Designing a minibinder for the sporulation protein YqfC

The target is the sporulation protein YqfC from Clostridia.

Target sequence: MLKDWIQETQVLPEEIIQDIPVLYVLGQKEIKIMNYKKILHYSPEEMVLLLNANRLIVSGEALNIDYFNEDEICIRGHVISITYQSG

Starting minibinder sequence: SIFDRALAQYDLAVAAVDQGDADQALKHYVEFRRLYEKLPAREKRQLQGKEQSLTKAVAKLLIANQ

The two are predicted to dock like this:
């Protein structure tokens, strides 16, 4: 009854969310990307990440990787554009 | 101590980077970050240069190993 509702809700949203890349953007100073696959390129002007079906291109100035792990990467600097590009 | 364990993970990550071992470099870098974040501010400042250089070194290694 209540357990079944909680179980179904937690299973469905978690499975769907885990497959979808998530971007958190804080103004133009910080972007955090979750559920990415690989870092393809990094320079102070451009970050390229592989996502599930496409690439994410973050362009800007003085970009640096604040930290990363297997599941998320945090980029700080002056972000100018964020573009999805087919792979 | 947490500080000593963080330094040990740093050393292991650096060794893995020097050997080109991306899997081990990432493993030890992530553990180093976990321990580093637990440090008091004074100890974080002592390791800030190592933390910054290791982040860049591991990222470069992962890119090169595509």
């Amino acid at each position: 009854m209540l357990k079944d509702w909680i179980q179904e809700t937690q299973v469905l949203p978690e499975e769907i969310i885990q497959d979808i890349p998530v971007l958190y953007v804080l103004g133009q100073k910080e972007i955090k990307i979750m559920n990415y696959k690989k870092i393809l390129h990094y320079s102070p002007e451009e970050m390229v990440l592989l996502l599930n079906a496409n690439r994410l291109i973050v362009s800007g100035e003085a970009l640096n990787i604040d930290y990363f792990n297997e599941d998320e990467i945090c980029i700080r600097g002056h972000v100018i554009s964020i573009t999805y590009q087919s792979g | 101590s947490i500080f000593d364990r963080a330094l040990a993970q740093y050393d292991l990550a650096v060794a893995a980077v020097d050997q080109g071992d991306a899997d081990q470099a990432l493993k030890h870098y992530v553990e180093f970050r976990r321990l580093y974040e637990k440090l008091p501010a004074r100890e974080k400042r002592q390791l800030q240069g190592k933390e910054q250089s290791l982040t860049k070194a591991v990222a470069k290694l992962l890119i090169a190993n595509q």

Every structure and every verdict on binding here comes from computation, and none from measurement.

What happens when the binder takes Y29I and V30E together? Both sit on helix 2, where Y29 rests against target F68 and V30 against target N69. Predicted affinity falls sharply, and the starting design remains the parent sequence. The variant cannot be placed reliably on the target. Losing the aromatic ring beside F68 may be the cause, as may bringing a charge into the interface, but this step cannot separate the two.

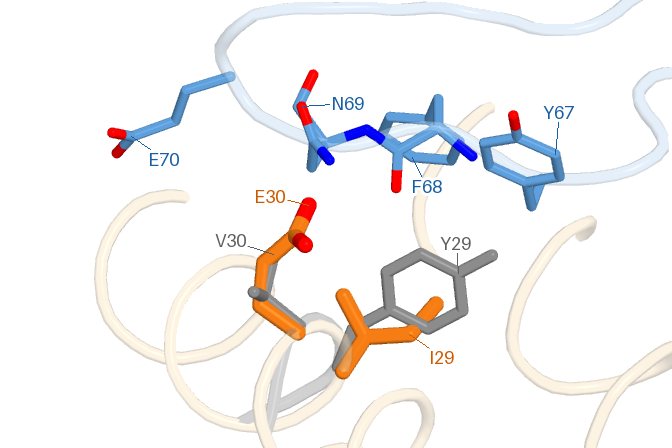
Y29I and V30E are overlaid on the parent's pose near target Y67, F68, N69 and E70, with old side chains gray, new ones orange and target residues blue. Each close-up shows one of several predicted models, with close polar atoms joined by dashes; the text follows the consensus of the predictions, so the two can differ.

Binder L62, on helix 3, also touches target F68, so what does L62Y do? The mutation is predicted to be neutral and is not kept. The tyrosine holds on to F68 and reaches target I39, but binder T55 loses F68, and binder I63 loses target L40 and H41. The gain and the losses may simply cancel.

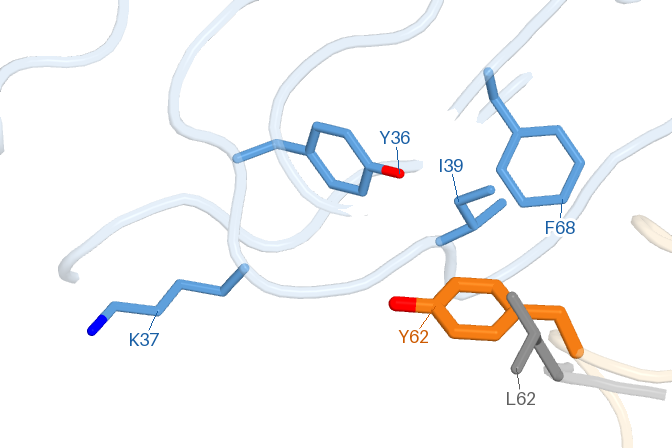
L62Y is shown with target Y36, K37, I39 and F68.

How does the design respond to E51N and A57S on helix 3, where E51 only grazes target D66 and A57 has no lasting contact? Predicted affinity increases, and both mutations enter the parent sequence. N51 still just brushes D66 and S57 has no stable partner, so the contacts do not explain the gain. One possibility is that removing a negative charge near the target's aspartate eases repulsion.

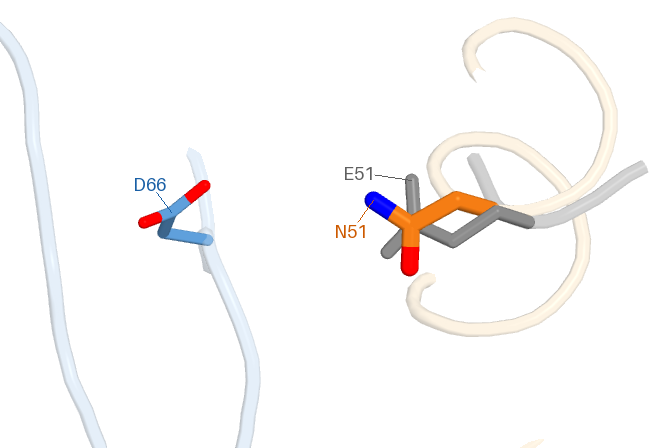
E51N is shown beside target D66.

On helix 2, binder L26 lies against target F68 and E70. What follows from L26F? Predicted affinity rises substantially, and F26 is carried forward. The phenylalanine keeps both contacts and adds target N69. Its broad, flat ring probably covers this end of the target strand more fully than leucine does.

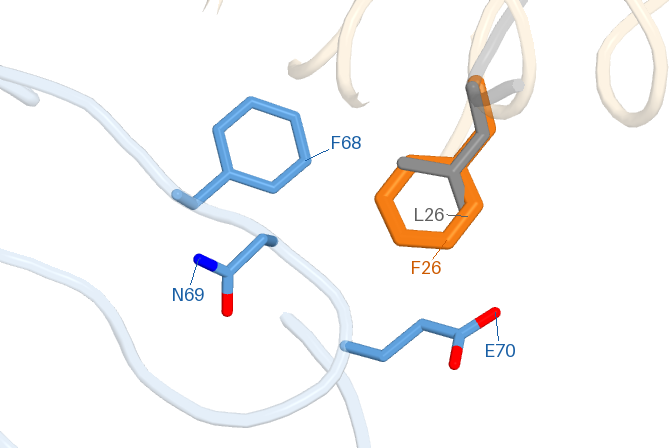
L26F is shown with target F68, N69 and E70.

What if F26S changes that ring, which spans target F68 to E70, while N51H changes the binder residue skimming target D66? The pair is predicted to be strongly deleterious and is dropped. S26 makes no lasting contact, and H51 only brushes target D66 and Y67. Binder A59 and I63 also lose their contacts with target Y42, although binder Q66 gains a hydrogen bond to the backbone of target I39. Serine is probably too small to stand in for the ring, but the histidine may contribute too.

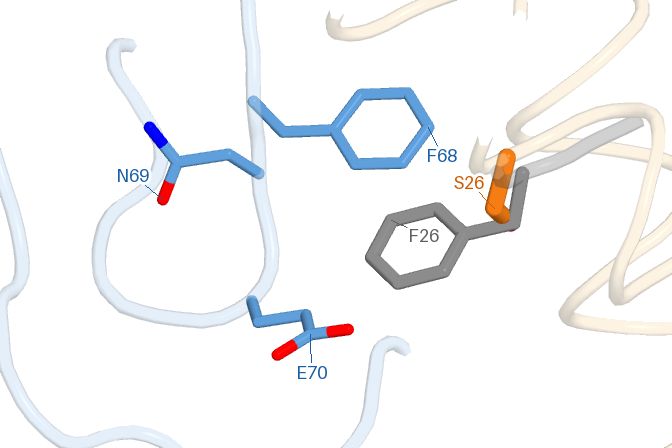
F26S is shown with target F68, N69 and E70.

Binder S57 has no regular partner on the target. What comes of S57A, which restores the starting residue? Predicted affinity is about unchanged, so the parent sequence keeps S57. The alanine has no partner either, while binder Q66 picks up a hydrogen bond to the backbone of target I39. This suggests that the earlier gain from E51N and A57S owes more to position 51.

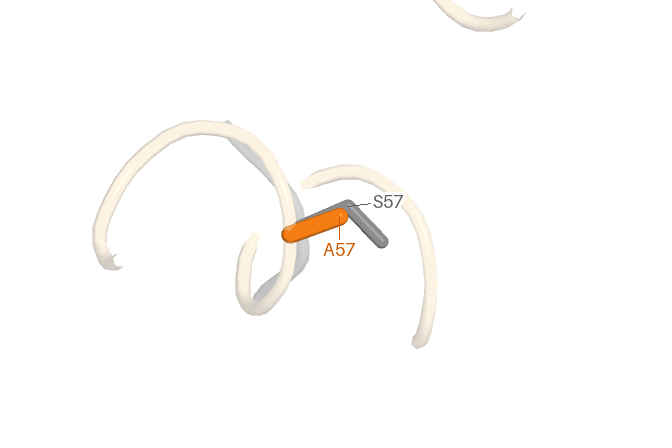
S57A is shown, with no target residue near enough to draw.

How do F26E and V30I fare, given that binder F26 covers target F68, N69 and E70, and binder V30 meets N69? Predicted affinity decreases steeply, and neither is retained. E26 makes no stable contact, and I30 lies against E70 instead of N69. Binder T55 gains target Y67, while binder A59 loses target Y42. A likely reading is that glutamate gives up the ring's packing and puts a negative charge near target E70, though V30I is not tested alone.

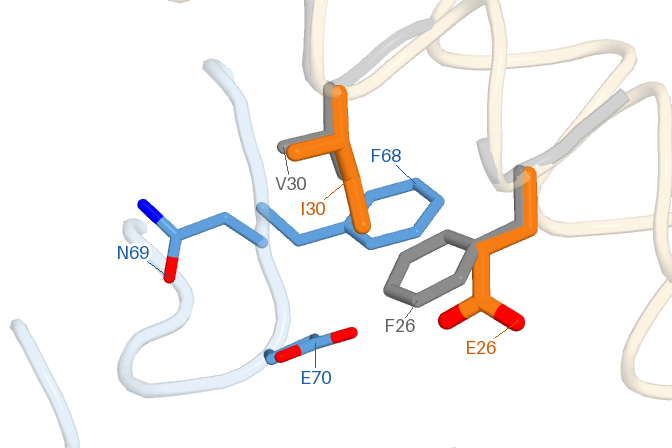
F26E and V30I are shown with target F68, N69 and E70.

On helix 3, binder L62 touches target F68, and binder I63 spans target I39, L40, H41 and Y42. What is the effect of L62M with I63L? This step is predicted to be deleterious, and the parent sequence stands. M62 still meets F68, but L63 reaches only I39 and L40. Isoleucine branches closer to the backbone than leucine, and that shape may fit this strand better, although the methionine could share the blame.

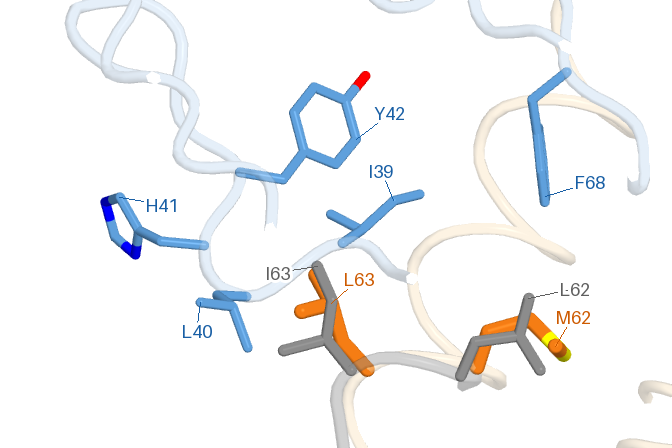
I63L and L62M are shown with target I39, L40, H41, Y42 and F68.

What about I63T at that same binder site, together with R33V on helix 2, where the arginine leans on target Y67? There is a large fall in predicted affinity, and both are discarded. No dependable model of the complex emerges, so the reason must be inferred. Valine may be too short to reach Y67, and threonine puts a smaller, more polar group where isoleucine lay along target I39 to Y42.

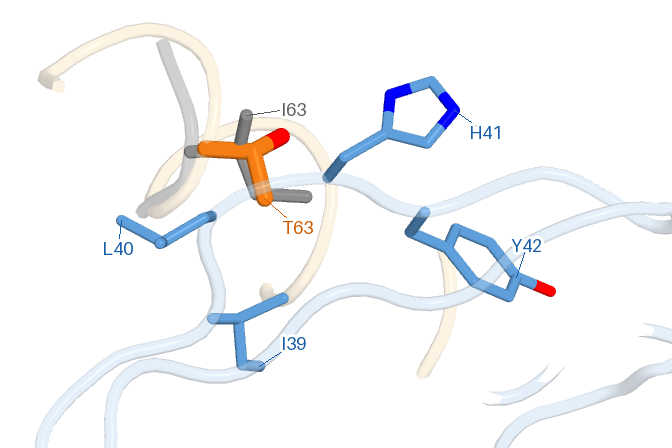
I63T is shown with target I39, L40, H41 and Y42.

Binder A59 sits against target Y42 and F68, and binder L62 meets F68 one helical turn later. Where do A59W and L62I lead? They are predicted to be highly deleterious and are left behind. The binder's position on the target becomes uncertain. Tryptophan plausibly overfills a space that suits a methyl group, and the altered branching at position 62 may add strain.

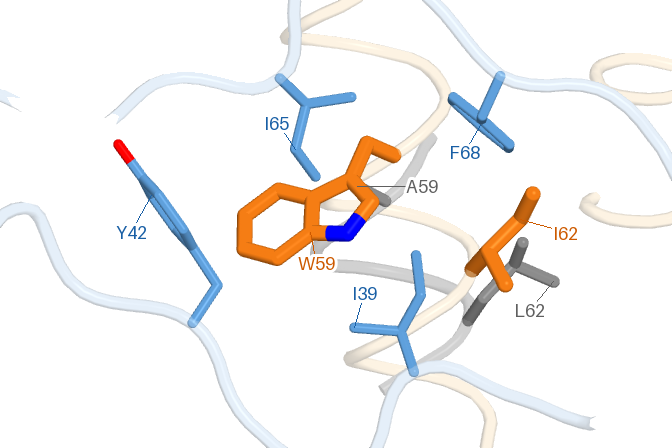
A59W and L62I are shown with target I39, Y42, I65 and F68.

Binder Y36, on helix 2, has no persistent target contact, while the binder's terminal Q66 rests on target L40 and hydrogen bonds to its backbone. What do Y36W and Q66N bring? The step is predicted to be beneficial, and both join the parent sequence. W36 still has no steady partner. N66 leaves L40 and hydrogen bonds to the backbone of target I39. The shorter amide may suit that backbone, or the tryptophan may help indirectly through the binder's fold, so neither can take the credit alone.

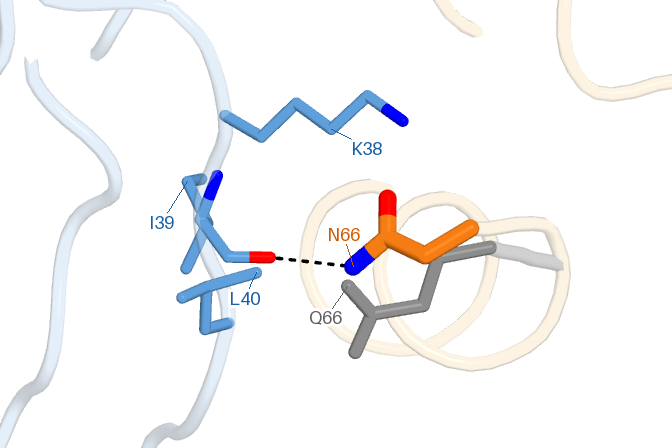
Q66N is shown with target K38, I39 and L40.

What results from T55Y and V58A on helix 3, where T55 contacts target I65 and F68, and V58 also contacts F68? Predicted affinity falls a long way, and the parent sequence is unchanged. The modelled arrangement is too uncertain to give new contacts. Tyrosine could crowd the target strand, alanine could leave a gap beside F68, or both could happen.

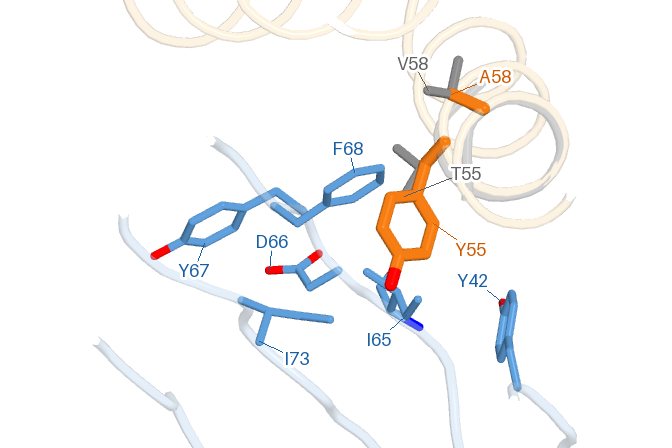
T55Y and V58A are overlaid on the parent's pose near target Y42, I65, D66, Y67, F68 and I73.

Binder K60, on helix 3, lies against target Y42, and binder N66 bonds to the backbone of target I39. How do K60F and N66Q compare with these? Together they are predicted to be neutral and are not adopted. F60 keeps the Y42 contact, Q66 trades the hydrogen bond for packing against target L40, and binder A59 loses Y42. A ring may serve about as well as lysine's hydrocarbon stem here, or the two mutations may offset each other.

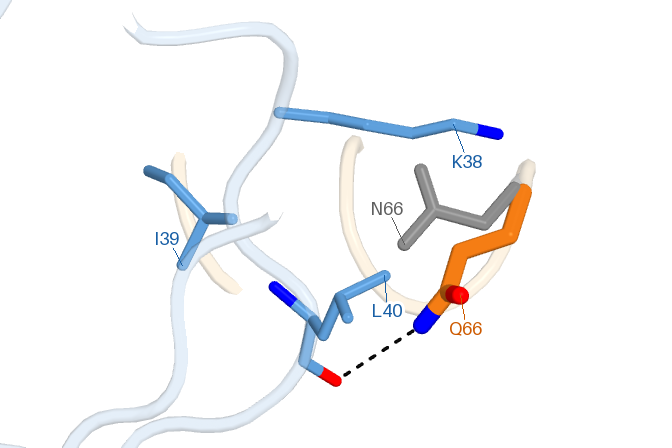
N66Q is shown with target K38, I39 and L40.

Binder Y29 and V58 both press against target F68, and Y29 now also hydrogen bonds to its backbone. What happens with Y29W and V58Y? Predicted affinity decreases greatly, so both are rejected. The variant finds no trustworthy placement on the target. Tryptophan lacks the tyrosine hydroxyl that presumably makes the bond, and the two larger side chains may leave too little room for F68.

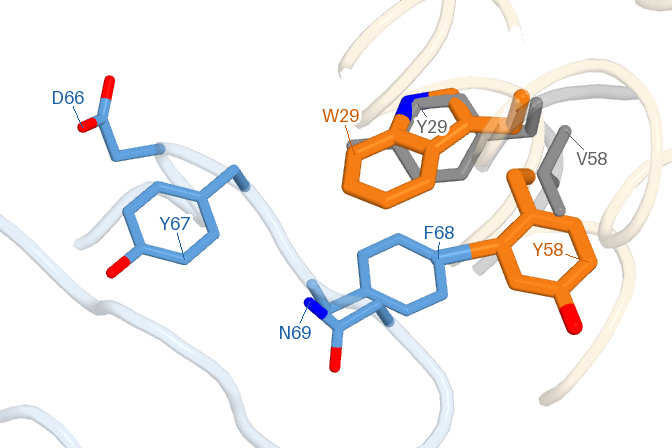
Y29W and V58Y are shown with target D66, Y67, F68 and N69.

What if A59Y replaces the binder alanine beside target Y42 and F68, while N66I replaces the amide bonded to target I39? This combination is predicted to be severely deleterious and is set aside. Again there is no reliable complex to inspect. As with A59W, a large ring at position 59 probably does not fit, though isoleucine's inability to make a side-chain hydrogen bond may matter too.

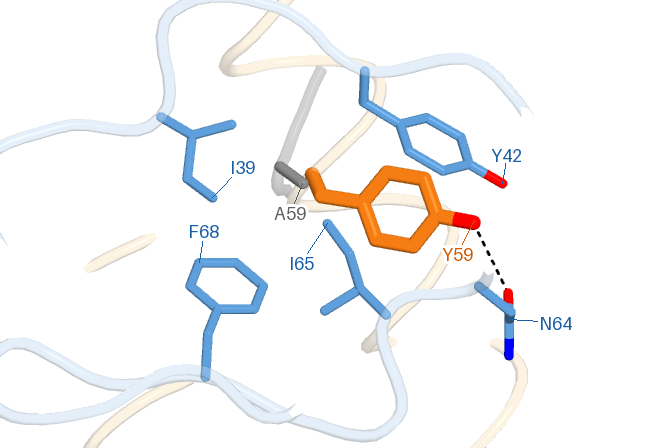
A59Y is shown with target I39, Y42, N64, I65 and F68.

How does the binder respond to F26I and N66Y, which alter its ring over target F68 to E70 and its link to the backbone of target I39? Predicted affinity falls heavily, and the parent sequence is retained. I26 merely grazes target E70, and binder A59 loses target Y42. Y66 keeps the backbone bond and lies against target K38, I39 and L40. Since position 66 gains contacts, the missing ring at position 26 is the likelier cause, which suggests that hydrophobicity alone is not enough there.

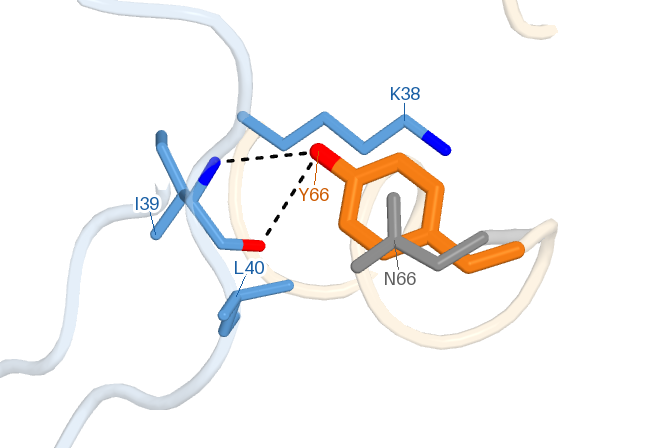
N66Y is shown with target K38, I39 and L40.

The best design overall carries L26F, Y36W, E51N, A57S and Q66N. Its predicted affinity is far above that of the starting design, and its interface is modelled with confidence.

Final sequence: SIFDRALAQYDLAVAAVDQGDADQAFKHYVEFRRLWEKLPAREKRQLQGKNQSLTKSVAKLLIANN

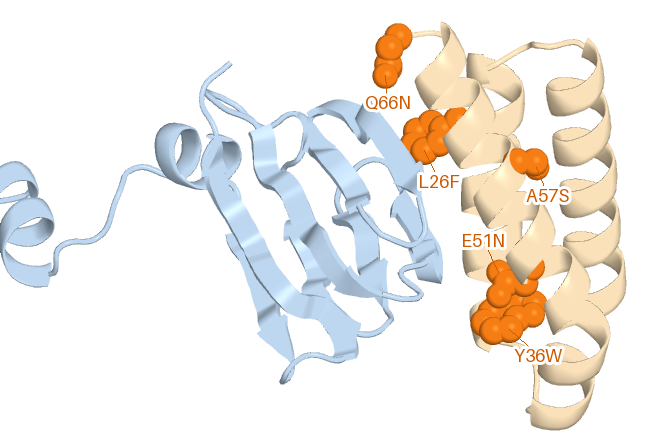
The whole final complex is shown with the target pale blue, the binder pale orange and the side chains that differ from the start as orange spheres.

The predictions favor a binder that surrounds target F68 from two helices, using F26 and Y29 on helix 2 and T55, V58, A59 and L62 on helix 3. The clearest preference is for phenylalanine at position 26, which gives a large predicted gain alone, while every variant with serine, glutamate or isoleucine there fares much worse. Binder Y29 adds a hydrogen bond to the target backbone, and binder V30 and R33 cover target N69 and Y67. Position 62 accepts leucine or tyrosine.

Along the target strand from I39 to Y42, the predictions favor isoleucine at binder position 63, with binder K56, A59 and K60 gathered around Y42 and binder N66 bonding to the backbone of I39. A neutral asparagine at binder position 51 seems preferable to glutamate near target D66. The changes to avoid are large rings at binder position 59 and marked changes of size or shape at positions 29, 55, 58 and 63. Those warnings come from paired mutations, so they hold more firmly for the combinations than for any single residue.